# A helical minibinder against a bacterial C_GCAxxG_C_C family protein

## The covered surface

The binder covers a surface of helices and loops on a bacterial C_GCAxxG_C_C family protein, where exposed hydrophobic side chains lie among charged and polar ones. The starting design is a minibinder of 92 residues. Structures and binding outcomes throughout are computational estimates, and none has been measured.

Target sequence: MLKSRAQTAVDYYAKSGYNCSQAVAVTYADLLGLDPMVCFKGMETFGSGMGARLGTCGAISGAVFLAGFVTSTGHMDDDKKNKSKKESYILAGAITKEFFEKNRTVTCGDLKDSGSDKFRSCLDCIADAAILVEKHLFPGQFEESTYFEDKINKQLS

Starting binder sequence: NLMKDFYNIMEEAVKKLSEEELKELLAFFLAAREQQLEIMRKFRKAYEDEIGKKFSEEYLEESWELDEIYDMIQVAIDLILEELAERLKKRQ

Computed backbone of the complex, before any changes:
């Protein structure tokens, strides 16, 4: 079983200057055979809710981007073999729904509204998304993350 | 990158400070976090009545800076707590 990479994703954001989308996507690129440079560049414009806080949380956008490489058949020129959209929507929907159930929104602007009960740090959103990637894209391959339990225990010391 | 530079400074600093100094610094950052949330709340309130201004380039740039400051404070808290926990573990 692999150790959780939730902290690795958070560290890309905190230590390496990545945005939330880049942090999530690059963290798991190797397990999907992806070029980390392509992930880094392609996800850059998904930060800050697609640049204007009106869009989806960049951390979830990174998770959903990766999900396509699990379910999509990649048959760009053969519509008879290109039949993975339903499976892709189910996977992406599961990720998005569980994030919504925990955080009550998926929208960057809502998550960053300090006057609401939906406020959540980008560090925590990245960890949430990374854990969802591990759960849904790599079932049975990762140990259950202790990221949030560890934060609570450190605060109680 | 401001976040990266701050992280490196804090990571080195927490390893050099005494346990007493770490606890004092933790209290400072916990208070700073509460102040930062209030600053962010007041900023958003000031733009609430002007829909076009709320998504203007000026609003978004300041929002990004305020969010980054909050995240930096949180990183500092996390690094201090991690160091304190590590020192406690070594004493066992």
């Amino acid at each position: 079983m692999l150790k959780s990479r939730a902290q690795t994703a958070v560290d890309y954001y905190a230590k390496s200057g990545y945005n939330c989308s880049q942090a999530v996507a690059v963290t798991y690129a190797d397990l999907l055979g992806l070029d980390p440079m392509v992930c880094f560049k392609g996800m850059e414009t998904f930060g800050s809710g697609m640049g204007a806080r009106l869009g989806t949380c960049g951390a979830i956008s990174g998770a959903v981007f990766l999900a396509g490489f699990v379910t999509s058949t990649g048959h760009m020129d053969d519509d008879k073999k290109n039949k993975s959209k339903k499976e892709s929507y189910i996977l992406a929907g599961a990720i998005t729904k569980e994030f919504f159930e925990k955080n009550r929104t998926v929208t960057c602007g809502d998550l960053k509204d300090s006057g609401s009960d939906k406020f959540r740090s980008c560090l925590d959103c990245i960890a949430d998304a990374a854990i969802l990637v591990e759960k849904h894209l790599f079932p049975g391959q990762f140990e259950e993350s202790t990221y949030f339990e560890d934060k609570i225990n450190k605060q109680l010391s | 990158n401001l976040m990266k530079d701050f992280y490196n400074i804090m990571e080195e600093a927490v390893k050099k400070l005494s346990e007493e100094e770490l606890k004092e610094l933790l209290a400072f950052f916990l208070a700073a976090r509460e102040q930062q949330l209030e600053i962010m709340r007041k900023f958003r309130k000031a733009y609430e009545d002007e829909i076009g201004k709320k998504f203007s380039e000026e609003y978004l740039e300041e929002s990004w800076e305020l969010d980054e400051i909050y995240d930096m404070i949180q990183v500092a808290i996390d690094l201090i707590l991690e160091e304190l926990a590590e020192r406690l573990k070594k004493r066992q």

The binder's first helix rests on target Ala14, Lys15 and Ser16, and its second meets the target loop carrying Asp113, Ser114 and Phe119. The third runs from target Arg53, past Tyr13 and Leu123, to Lys151 and Lys154. Each variant is made from and compared with the reference, the best design so far, which is initially the starting design.

## Contacts across the three helices

Lys4Asp, in the first helix, decreases predicted affinity. Binder Lys4 lies against target Lys15 and Ser16, whereas the variant cannot be placed on the target with confidence. The swap both shortens the side chain and reverses its charge, and either could matter.

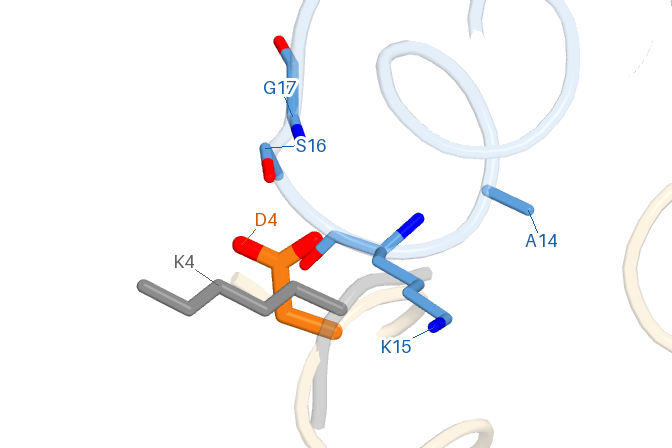
Lys4Asp beside target Ala14 to Gly17, with the old side chain in gray, the new one in orange and target residues in blue. Throughout, dashed lines are the polar contacts of just the one model drawn; a bond that most other predictions lack is treated as absent in the text.

With Asp67Glu/Val75Glu, in the third helix, predicted binding is greatly reduced. In the reference, binder Asp67 forms a salt bridge with target Arg53 and touches Lys112, while binder Val75 meets target Leu123. The variant has no reliable binding geometry. A longer acid may misalign the bridge, or a charge may sit poorly against leucine, but the two effects cannot be separated.

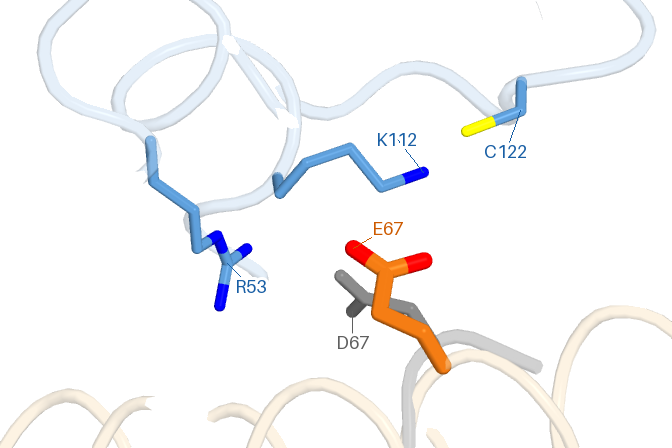
Asp67Glu, with the variant superimposed on the reference pose, near target Arg53, Lys112 and Cys122.

Arg41Glu, in the second helix, leaves predicted binding essentially unchanged. Both residues make a backbone hydrogen bond with target Ser114, which probably explains why reversing the charge is tolerated. Binder Leu60 loses contact with target Arg53 at no evident cost. The reference keeps Arg41.

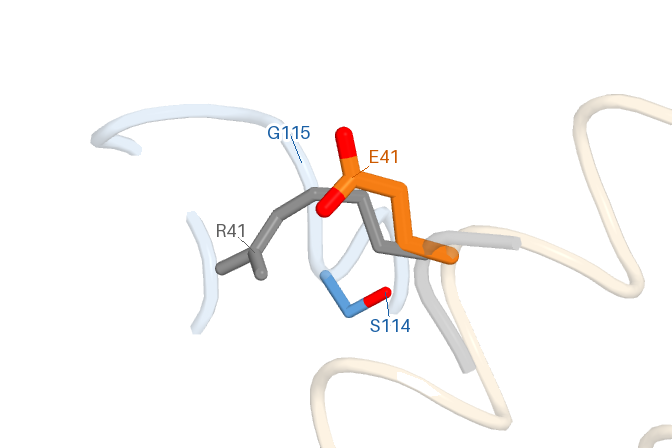
Arg41Glu beside target Ser114 and Gly115.

Lys4Leu is expected to reduce affinity sharply. No dependable arrangement replaces the one in which binder Lys4 rests on target Lys15 and Ser16. Since neither aspartate nor leucine substitutes for it, the site may favor lysine's long, flexible chain and solvent-compatible tip.

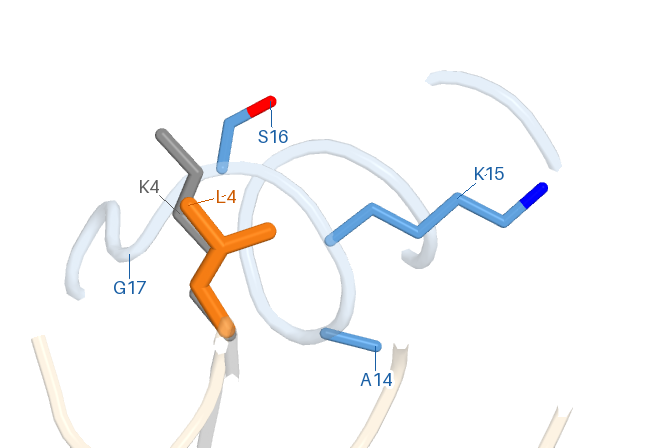
Lys4Leu beside target Ala14, Lys15, Ser16 and Gly17.

Tyr7Gln/Phe55Tyr brings a large decrease in predicted affinity. Binder Tyr7 normally covers target Ala14 and Lys15, and Phe55, in a binder loop, sits against target Leu54. The variant's placement is too uncertain to assign contacts. Losing an aromatic face at one site or adding a hydroxyl beside leucine at the other could be responsible.

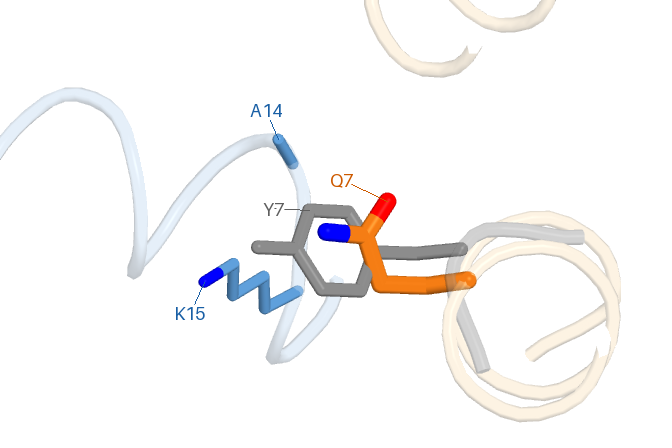
Tyr7Gln next to target Ala14 and Lys15.

For Asp71Tyr/Gln74Trp, predicted binding is also much reduced. Binder Asp71 hydrogen-bonds to target Tyr13, and binder Gln74 touches target Leu123, but no trustworthy complex emerges after the swaps. Two bulky rings on neighboring turns may crowd this part of the interface, though neither can be blamed individually. The starting design remains the reference.

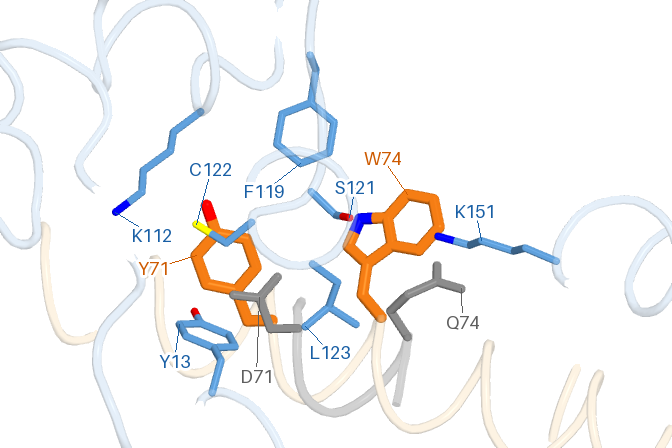
Asp71Tyr/Gln74Trp among target Tyr13, Lys112, Phe119, Ser121, Cys122, Leu123 and Lys151.

## The target loops around Ser114 and Arg53

Leu37Lys/Ser63Gln increases predicted affinity and becomes the reference. In the second helix, Lys37 keeps leucine's contact with target Phe119 and adds packing and a backbone hydrogen bond with Ser114. In the third, Gln63 touches and hydrogen-bonds to target Arg53, as serine does. Elsewhere, binder Phe55 and Ala85 reach target Ala52 and Lys154, respectively, while binder Leu60 and Trp64 lose their packing against target Arg53 and Ser48. Closer engagement of Ser114 is a plausible cause, but the gain belongs to the pair of swaps.

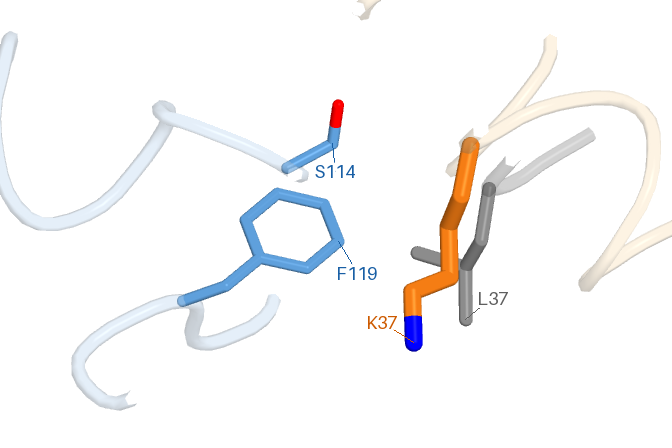
Leu37Lys beside target Ser114 and Phe119.

Gln63Asn reduces predicted binding, so Gln63 stays. Asparagine, one methylene shorter, loses target Arg53 and finds no lasting partner. Binder Trp64 also loses its hydrogen bond to target Ser48, and packing shifts around binder Phe55 and Leu60. Because the still shorter serine also bonds to Arg53, the position of the polar group probably matters more than length alone.

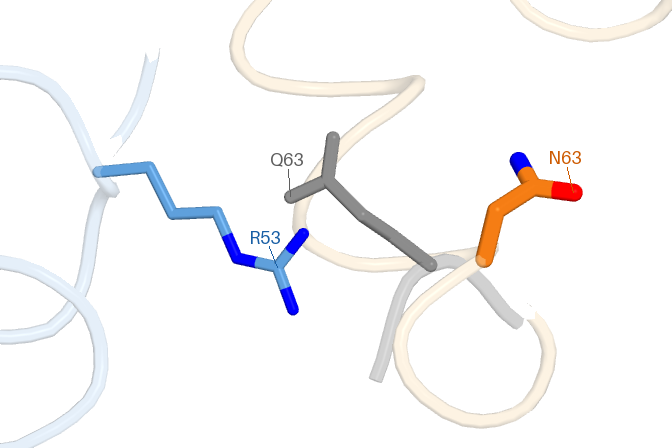
Gln63Asn shown with target Arg53.

## The middle of the third helix

Gln74Glu is expected to enhance affinity and is carried forward. The side chain shifts its contact from target Leu123 to Ser121. Meanwhile, binder Asp78 loses its salt bridge with target Lys151, and binder Ala85 leaves target Lys154. These contacts do not readily explain the gain. An added negative charge may suit the lysine-bearing surface, although Glu74 forms no salt bridge itself.

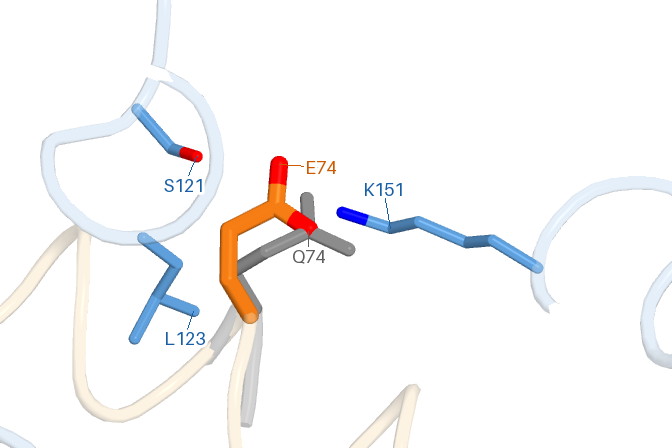
Gln74Glu near target Ser121, Leu123 and Lys151.

With Glu74Ser, predicted affinity decreases steeply. Serine gives up the contact with target Ser121 and only grazes Leu123, and binder Trp64 loses a hydrogen bond to the backbone of target Gly51. The results for glutamine, glutamate and serine together suggest that both reach and negative charge help here.

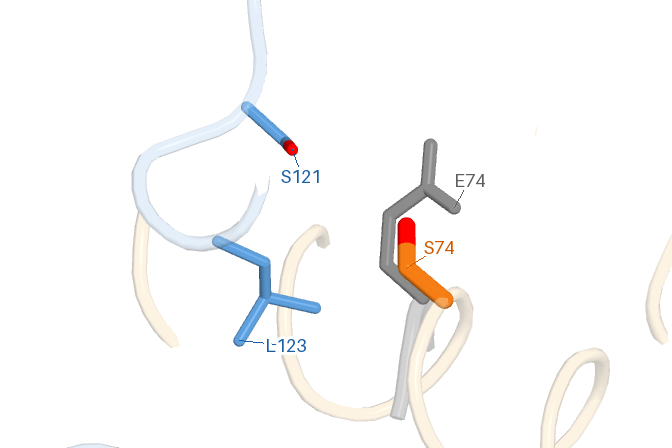
Glu74Ser beside target Ser121 and Leu123.

## The charged patch around target Arg53 and Asp113

Asp67Ala greatly reduces predicted binding. The salt bridge with target Arg53 disappears, leaving a methyl group in marginal contact with target Phe119. Binder Arg41 and Arg44 also lose their backbone-mediated hydrogen bonds with target Ser114 and Gly109, and a new contact between binder Asn1 and target Gly17 does not compensate. The aspartate appears to anchor this region and is retained.

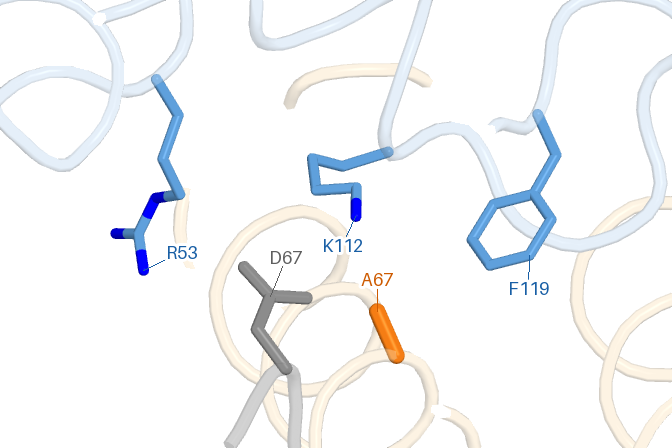
Asp67Ala among target Arg53, Lys112 and Phe119.

After Arg44Asp, in the second helix, predicted affinity is about the same. Binder Arg44 touches target Asp113 and hydrogen-bonds to the Gly109 backbone, but lies close to the positive Arg53. Aspartate instead forms a salt bridge with Arg53 and lies close to the negative Asp113. Binder Asp67 and Asp78 gain bridges to target Lys112 and Lys151, while binder Gln63 loses its hydrogen bond to Arg53. Gains and losses seem to cancel, and the swap is not kept.

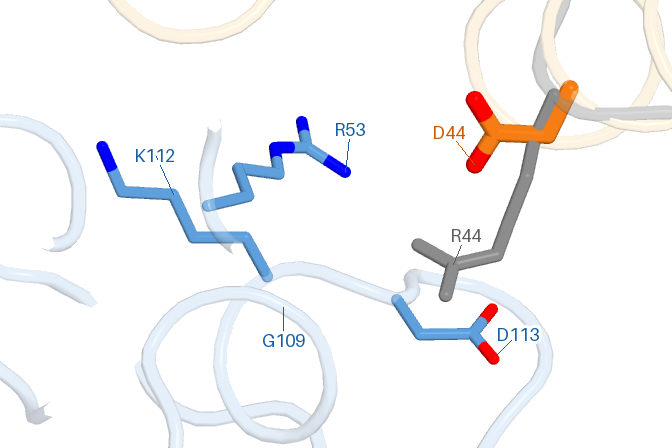
Arg44Asp among target Arg53, Gly109, Lys112 and Asp113.

Gln35Glu/Arg44Asp likewise leaves predicted binding roughly unchanged. Binder position 35, in the second helix, makes no persistent target contact as either residue. Asp44 again pairs with target Arg53 while sitting near Asp113, and binder Gln63 again loses its hydrogen bond. Neither swap enters the reference.

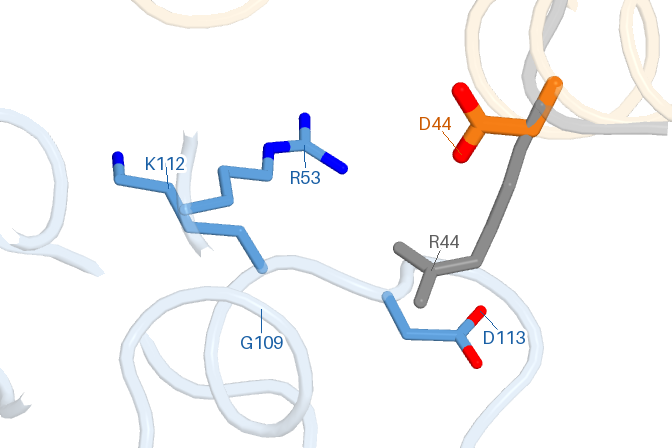
Arg44Asp in the double variant, with target Arg53, Gly109, Lys112 and Asp113.

## The target helices bearing Tyr13, Lys15 and Lys154

Tyr7Arg/Glu82Asp is expected to reduce affinity substantially and is set aside. Binder Arg7 loses tyrosine's contact with target Ala14 and, while still touching Lys15, brings a like charge close to it. Binder Asp82 preserves the salt bridge with target Lys154, which binder Asp78 now also reaches, and binder Val75 loses target Leu123. Position 7 is the likelier cause, although no variant isolates it.

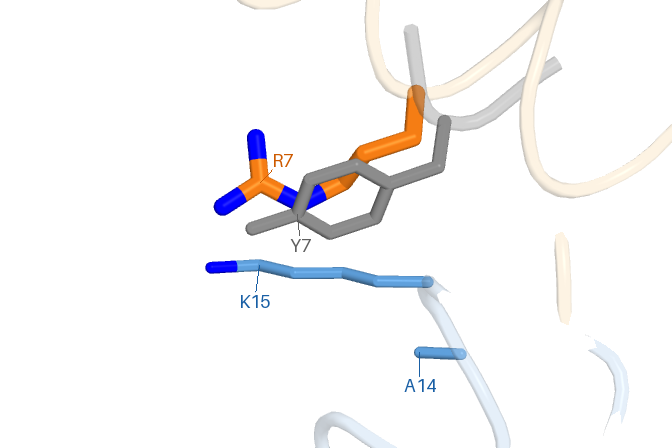
Tyr7Arg next to target Ala14 and Lys15.

Asp71Glu produces a large increase in predicted affinity and becomes the reference. Binder Asp71 hydrogen-bonds to target Tyr13 and the Cys122 backbone. Glutamate gives up the bond to Tyr13 but still rests against that ring, and also against Ser121 and Cys122. It forms a salt bridge with target Lys112 and hydrogen-bonds to the backbones of both Cys122 and Leu123. The extra methylene apparently carries the carboxylate closer to the start of a target helix, where exposed backbone amides suit a negative charge. Farther along, binder Asp78 regains its bridge with target Lys151, while binder Leu81 leaves target Lys154.

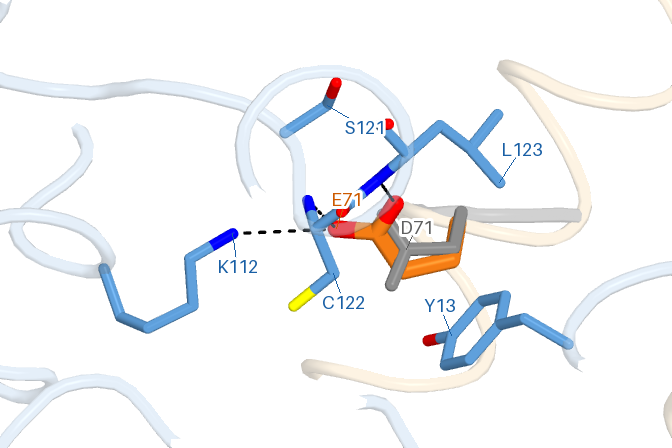
Asp71Glu among target Tyr13, Lys112, Ser121, Cys122 and Leu123.

## The interface as a whole

The best design is Leu37Lys/Ser63Gln/Asp71Glu/Gln74Glu. Its predicted binding is greatly improved over the start, and its interface is modelled with confidence.

Final binder sequence: NLMKDFYNIMEEAVKKLSEEELKELLAFFLAAREQQKEIMRKFRKAYEDEIGKKFSEEYLEEQWELDEIYEMIEVAIDLILEELAERLKKRQ

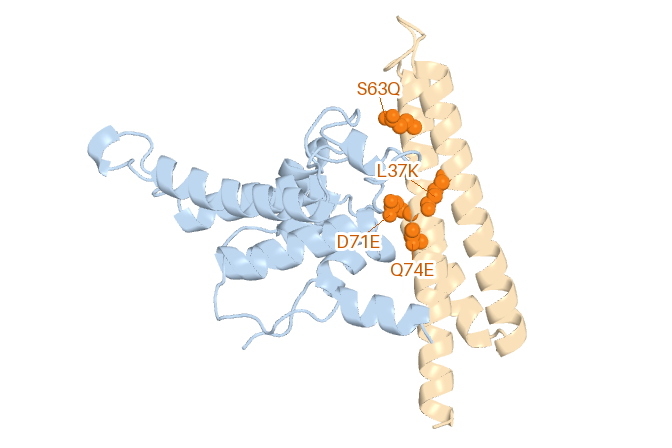
The whole final complex, with the target in pale blue, the binder in pale orange and side chains that differ from the start as orange spheres.

The predictions favor an acidic face on the binder's third helix: Asp67 paired with target Arg53, Glu71 reaching target Lys112 and the Cys122 and Leu123 backbone, and Glu74 against target Ser121. They also favor a side chain at 63 that hydrogen-bonds to Arg53, with glutamine improving the design in combination with Lys37. The first helix does best with Lys4. Binder Tyr7, Phe55 and Val75 supply packing against target Ala14, Leu54 and Leu123, respectively, though the evidence for keeping them comes only from paired swaps.

Charge reversal at binder position 41 or 44 makes little predicted difference. The predictions disfavor aspartate or leucine at 4, asparagine at 63, and small neutral residues at 67 or 74. Less certainly, they argue against a positive charge at 7, an acid at 75, and bulky aromatics placed together at 71 and 74.